Minibinder variants against an Aeromonas ArsR family transcriptional regulator

The binder covered a largely helical surface of an ArsR family transcriptional regulator from Aeromonas, where acidic and polar side chains surrounded a small hydrophobic patch, and extended onto neighboring strands and loops. All structures and outcomes described here were computed, so experiments might show different effects on binding.

Target sequence: MSGKEFVLEDQRLIILKELKDQNGYETNDSILDVVLESWGHRISRDAVRTQICWLEEQNLVTTRTMGEYLIAKLTSRGFDVAKGDATVPGVKKPRPE

Starting binder, 83 residues: SRGEMEYVITFLIKAGALGNVAKVKEIFRENRKLIEEYADGETVEELGRLIEEAKKEKDWPKFMDIIDKILRILVRIPRALLQ

Predicted structure:
């Protein structure tokens, strides 16, 4: 696995875990950008949107827009992946709690 | 210490990301002096002002804009040159 692939897989898991913690299992791309930066992933807001769109293509989140914000919300499958109860190629496996 | 500052910032970011302004205010108040060791006075004053603005804001998009500003300030503090 390349370093780039590992980094993307880690970013995707961080997004899913943050959404799992959110009231209503949703938040916006700007908050996710800051959360990712706090975990050491300093990426552009456009890059965050790219990861959100990738997660939507995998049916792990749904999206909607609100003003300038892209809102991502976990699906049932996304919740299971964030929790470690399911796996999807391209998302890092969460460690046991 | 720097480790304590980084720990406090992590808690502030988590609380803010969840929209819990009351918790952000509590942690900020309890740790203001520690934060002042690693951020300049203008930064700390702006953070306090934004926290109070967030408490009063009832319009969800404007509330999120204030939260965004708070979080962007917080995430930069551990990366300051004076670390």
């Amino acid at each position: 696995m390349s370093g780039k692939e590992f980094v993307l897989e880690d970013q995707r898991l961080i997004i899913l875990k943050e959404l799992k913690d959110q009231n209503g299992y949703e938040t916006n791309d700007s908050i996710l950008d800051v959360v990712l930066e706090s975990w050491g992933h300093r990426i552009s807001r456009d890059a965050v949107r790219t990861q959100i769109c990738w997660l939507e293509e995998q049916n792990l989140v749904t999206t909607r827009t609100m003003g300038e914000y892209l809102i991502a919300k976990l699906t049932s499958r996304g919740f299971d992946v964030a929790k470690g109860d399911a796996t999807v190629p391209g998302v890092k496996k969460p460690r046991p709690e | 210490s720097r480790g304590e500052m980084e720990y406090v910032i992590t808690f502030l970011i988590k609380a803010g990301a969840l929209g819990n302004v009351a918790k952000v205010k509590e942690i900020f108040r309890e740790n203001r002096k520690l934060i002042e060791e690693y951020a300049d006075g203008e930064t700390v004053e702006e953070l306090g002002r934004l926290i109070e603005e967030a408490k009063k804001e009832k319009d969800w998009p404007k509330f999120m804009d204030i939260i965004d500003k708070i979080l962007r300030i917080l995430v930069r503090i551990p990366r300051a040159l004076l670390q």

The starting binder used its first and fourth helices. On helix 1, I13 lay against target V34 and S38, K14 formed salt bridges with target E18 and D21, the A17 backbone hydrogen-bonded to target Q22, and L18 rested on target D21 and Q22. On helix 4, W60 and M64 met target M66 and I31, respectively, while D65 and D68 hydrogen-bonded to target Y69 and S30. Binder L71, R72 and V75 gathered around target V34, and R79 paired with target E37. Each candidate was made from, and compared with, the working design, meaning the best one up to that point.

The first candidate, V75->R/R79->M, ranked far lower than the starting design. Binder V75 had rested against target V34 and E37, and R79 had formed a salt bridge with the same glutamate, although it also lay near the like charge of target R42. The variant had no reliable predicted pose. Replacing a compact hydrophobic contact and removing a charge pair could both have contributed.

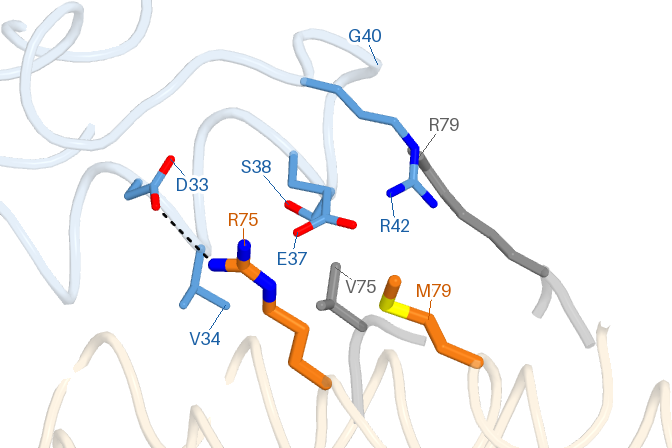
Binder V75->R/R79->M is shown near target V34, E37 and R42, with old side chains in gray, new ones in orange and target residues in blue. These views use one predicted model apiece and draw its polar contacts as dashes; the text goes by what most predictions agree on, which may be fewer bonds.

R76->E, on helix 4, was inferior by the score. Neither the arginine nor the glutamate made a lasting contact with the target, so direct contacts did not explain the result. One possibility was that reversing the charge made the binder less suited to an acidic surface.

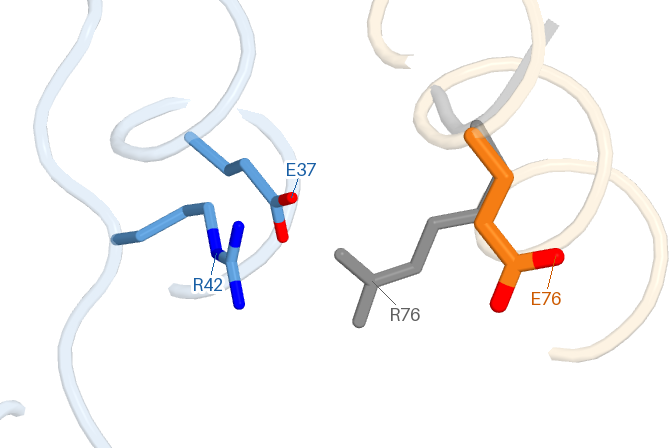
Binder R76->E is shown with target E37 and R42.

The pair P61->E/R72->K also ranked lower. Binder R72 had hydrogen-bonded to both the backbone and side chain of target S30, formed a salt bridge with target D33 and lain against target V34. Lysine only grazed that valine, suggesting that positive charge could not replace the reach and hydrogen bonding of arginine. Binder E61 brushed target G67, where proline had made no steady contact, and its share of the outcome was not isolated.

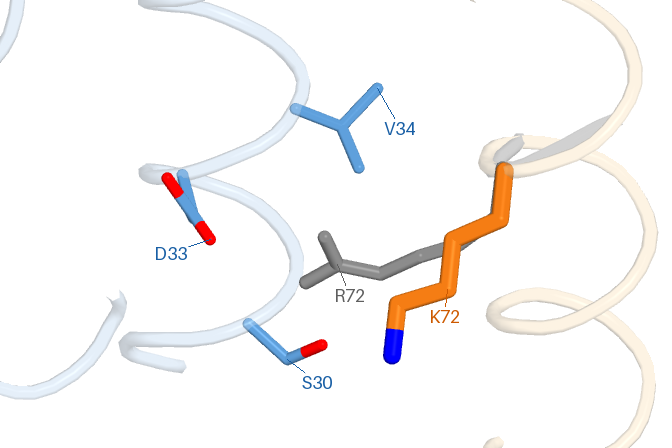
Binder R72->K appears beside target S30, D33 and V34.

With K14->Y/R72->E, the candidate was far inferior by the score. It could not be placed on the target with confidence. The substitutions removed the positive partners of target E18, D21 and D33, and put an acid at the position facing the last of these. Losing charge pairing on both binder helices was a plausible cause.

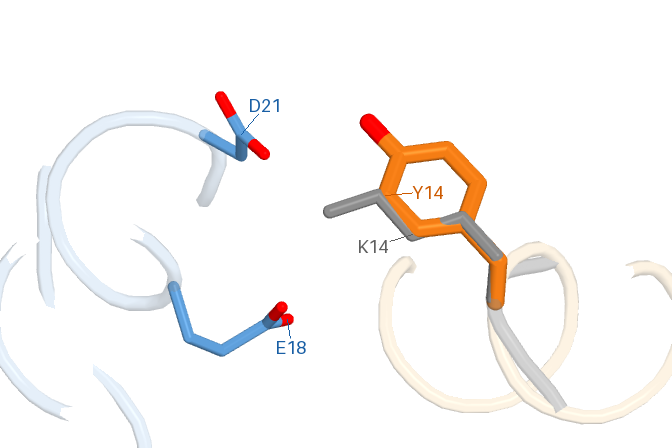
Binder K14->Y is overlaid on the working design's pose near target E18 and D21.

I13->N/R76->Q ranked far lower, and no dependable bound arrangement emerged. Binder I13 had supplied a hydrophobic surface against target V34 and S38, which a polar asparagine would probably replace poorly. Binder R76 had no steady partner, but the loss of its charge might also have mattered.

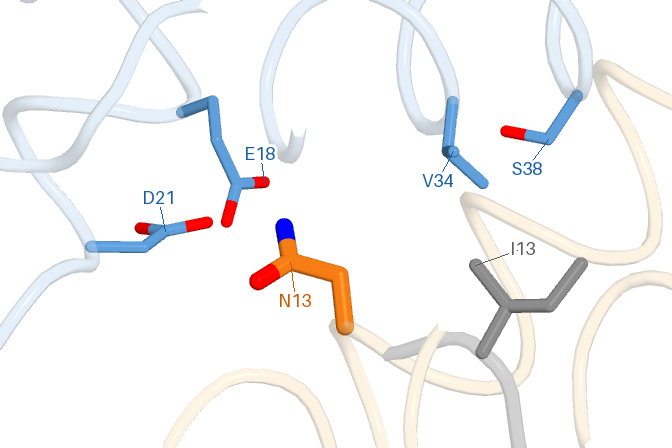
Binder I13->N is laid onto the working design's pose beside target V34 and S38.

Combining L71->I/R76->D gave a candidate that was far inferior by the score. Binder L71 had touched target V34, whereas the variant's position was uncertain. Isoleucine branches closer to the backbone and might have fitted the helix or the contact less well. The aspartate repeated the charge reversal already disfavored at binder position 76, so the decline could not be assigned to isoleucine alone.

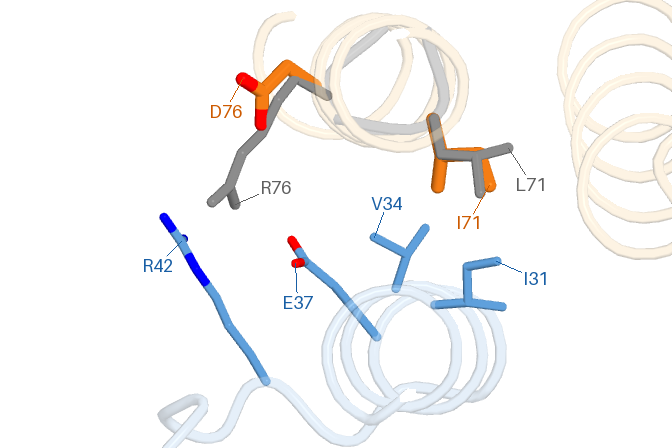
Binder L71->I/R76->D is superimposed on the working design's pose with target I31, V34, E37 and R42.

On its own, V75->R ranked lower. The valine's contacts with target V34 and E37 gave way to an unresolved binding mode, suggesting that a long, charged side chain fitted poorly here despite the nearby acid. The decline was smaller than with V75->R/R79->M, which implied that replacing binder R79 had added a cost in that pair.

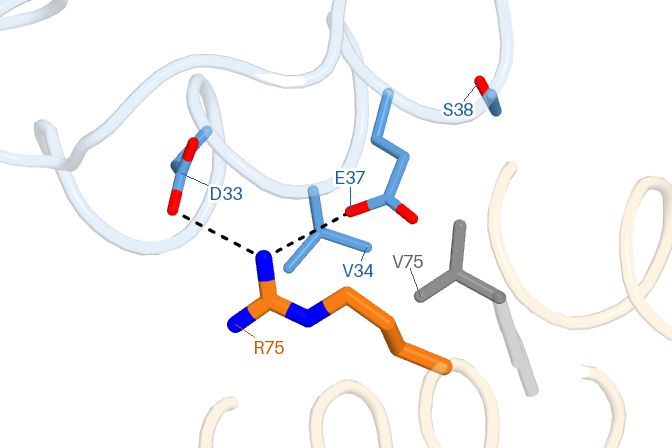
Binder V75->R is shown among target D33, V34, E37 and S38.

P61->L was far superior by the score and became the working design. Proline, near the beginning of binder helix 4, had made no steady contact, while leucine lay against target M66, G67 and Y69. The gain probably came from covering this largely nonpolar strand and loop surface. Restoring a backbone amide hydrogen might also have affected the start of the helix.

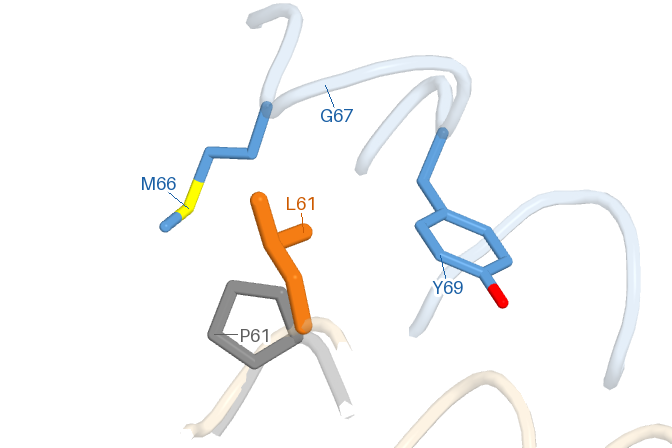
Binder P61->L appears with target M66, G67 and Y69.

Against that design, L71->W/V75->K ranked far lower. Both original binder residues had contacted target V34, and the variant yielded no trustworthy pose. A bulky ring and a charged side chain, introduced together, might have been too much for the close packing around this small valine.

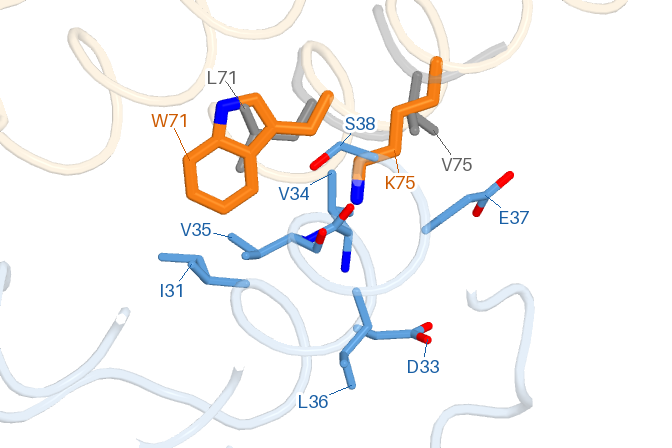
Binder L71->W/V75->K is overlaid on the working design's pose near target I31, V34, E37 and S38.

T10->R/V75->L ranked higher, and both substitutions were carried forward. On binder helix 1, T10 had lacked a steady partner, but the longer arginine reached the backbone of target S38 and made a hydrogen bond. Binder L75 kept the valine's contacts with target V34 and E37, perhaps filling the space more fully. Either change, or both, could have produced the gain.

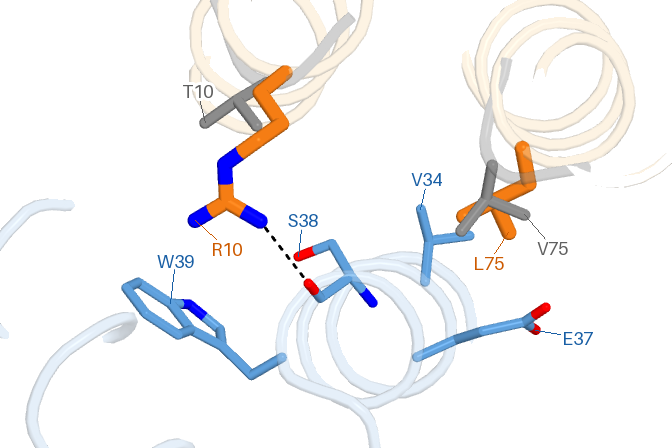
Binder T10->R/V75->L is shown with target V34, E37, S38 and W39.

The candidate W60->I/P78->L was superior by the score and became the working design. Isoleucine preserved the tryptophan's contact with target M66 using a smaller side chain, and binder M64 now reached that methionine too. At the other end of helix 4, L78 settled against target S38, where proline had made no lasting contact. Removing proline might also have steadied the helix, but the two substitutions were not tested separately.

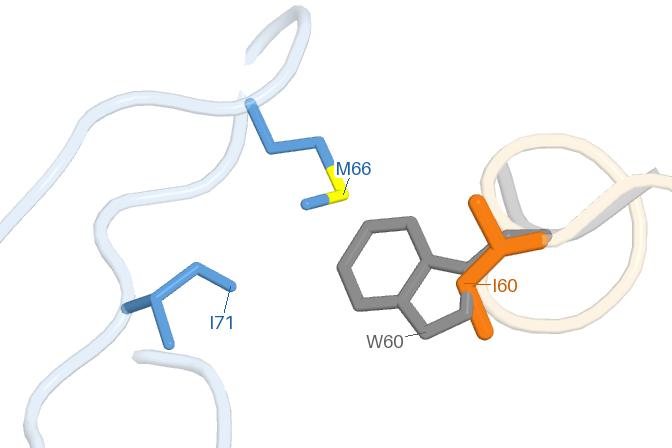
Binder W60->I appears beside target M66 and I71.

L75->H ranked far lower. Histidine still touched target E37 but lost the leucine's contact with target V34, and binder L78 no longer rested on target S38. The rigid, polar ring probably fitted this site poorly and disturbed the neighboring turn of the helix.

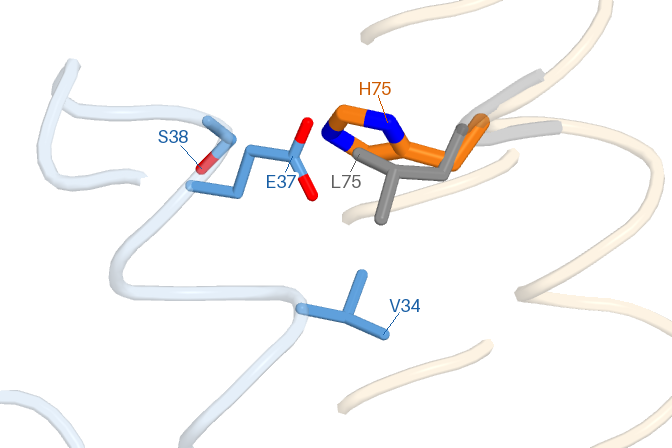
Binder L75->H is shown with target V34, E37 and S38.

On helix 1, A17->L was inferior by the score. The backbone hydrogen bond to target Q22 survived, and leucine added contacts with target I31, V34 and V35. However, binder K14 lost its salt bridge to target E18, binder L18 left target D21, and binder L78 left target S38. The larger side chain seemed to gain local packing at the expense of how the rest of the binder sat.

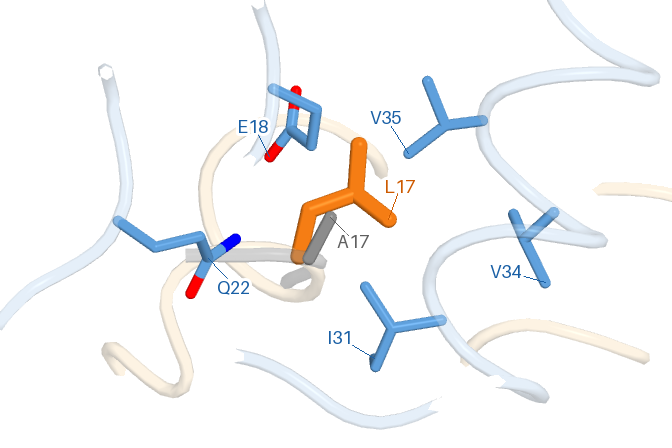
Binder A17->L appears among target E18, Q22, I31, V34 and V35.

D65->W/L75->E ranked far lower and had no credible modelled pose. Binder D65 had hydrogen-bonded to target Y69 through both backbone and side-chain interactions, an arrangement tryptophan was unlikely to reproduce. Glutamate at binder position 75 replaced a hydrophobic partner of target V34 with a negative charge near target E37. Either change could have disrupted the interface.

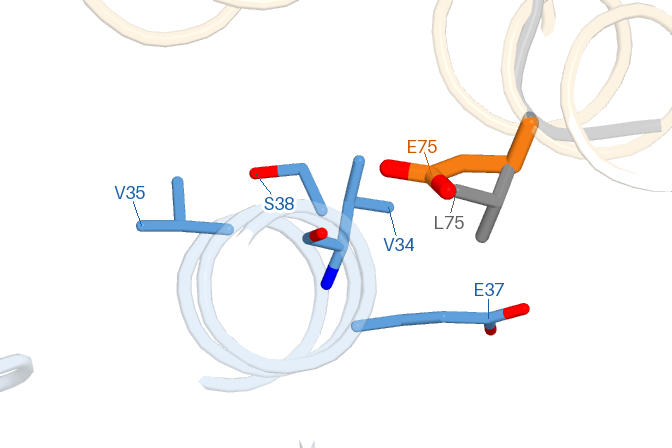
Binder L75->E is laid onto the working design's pose with target V34, V35, E37 and S38.

L18->Y/L75->Q ranked about level with the working design and was not retained. Tyrosine lay against target Q22 and N23, where leucine had met target D21 and Q22. Glutamine touched and hydrogen-bonded to target E37, but gave up target V34, and binder L78 lost target S38. Histidine had suffered the same two losses, so those alone could not explain its much poorer outcome. Here the flexible amide's hydrogen bond, or the tyrosine, might have compensated.

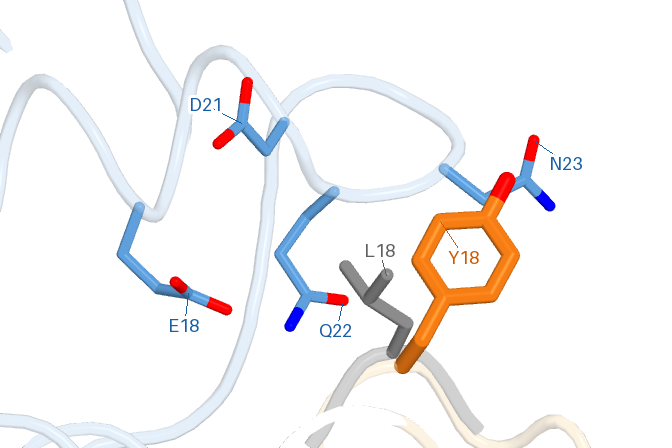
Binder L18->Y is shown near target E18, D21, Q22 and N23.

L61->M/R79->L was roughly equivalent by the score, and the working design stayed unchanged. Methionine kept contact with target M66 and Y69 but not G67, and the backbone hydrogen bond between binder D65 and target Y69 disappeared. Binder L79 only brushed target E37, giving up the salt bridge and the contact with the like-charged target R42. Meanwhile, binder R72 gained a salt bridge to target E37 and binder L75 reached target S38, which might have balanced the losses.

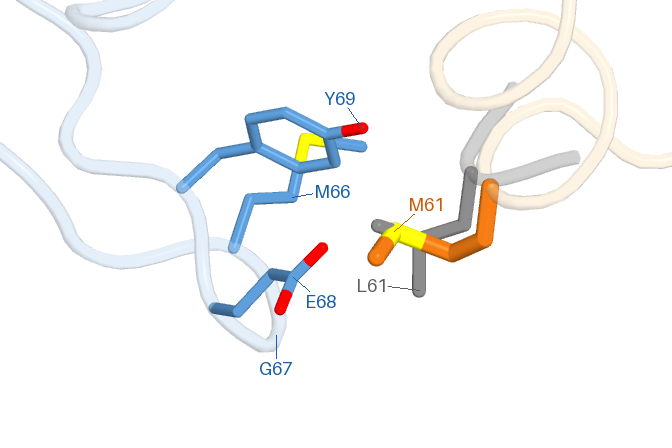
Binder L61->M appears beside target M66, G67, E68 and Y69.

The best design overall carried T10->R/W60->I/P61->L/V75->L/P78->L. It ranked far higher than the start, and its interface was predicted with confidence.

Final binder sequence: SRGEMEYVIRFLIKAGALGNVAKVKEIFRENRKLIEEYADGETVEELGRLIEEAKKEKDILKFMDIIDKILRILLRILRALLQ

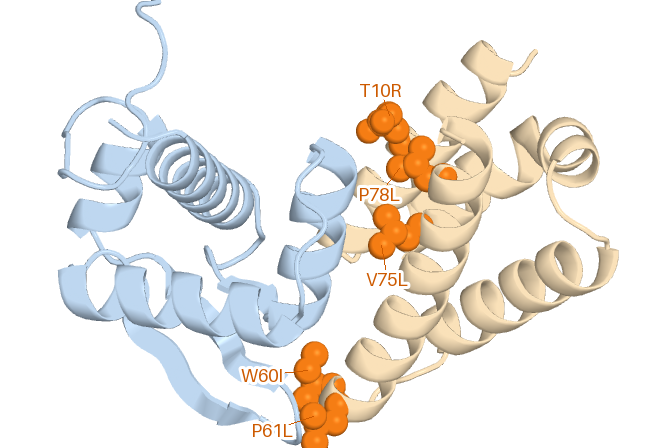
The whole final complex is shown with the target in pale blue, the binder in pale orange and the side chains that differ from the start as orange spheres.

Taken together, the predictions favored aliphatic side chains along binder helix 4. The clearest evidence was for leucine at binder position 61, covering target M66, G67 and Y69, with I60 and M64 alongside; methionine was tolerated there in one pair. Binder L71 and L75 covered target V34, and L78 extended the packing to target S38. The support for binder R10, I60, L75 and L78 over their starting residues came only from paired substitutions.

Around that packing, the predictions favored positive charges and hydrogen-bonding partners: binder K14 for target E18 and D21, R72 for target S30 and D33, and R10 for the backbone of target S38. Binder D65 and D68 kept their hydrogen bonds to target Y69 and S30. Binder R79 appeared replaceable in the one setting where R72 took over its salt bridge.

The predictions disfavored arginine or histidine at binder position 75, an acid at position 76, and leucine in place of the small A17. Pairs that put lysine or glutamate at binder position 75, or replaced binder I13, K14, D65, L71 or R72, also ranked lower, although their individual costs remained unresolved. Added bulk was best placed where it reached uncovered target surface while leaving the existing polar contacts intact.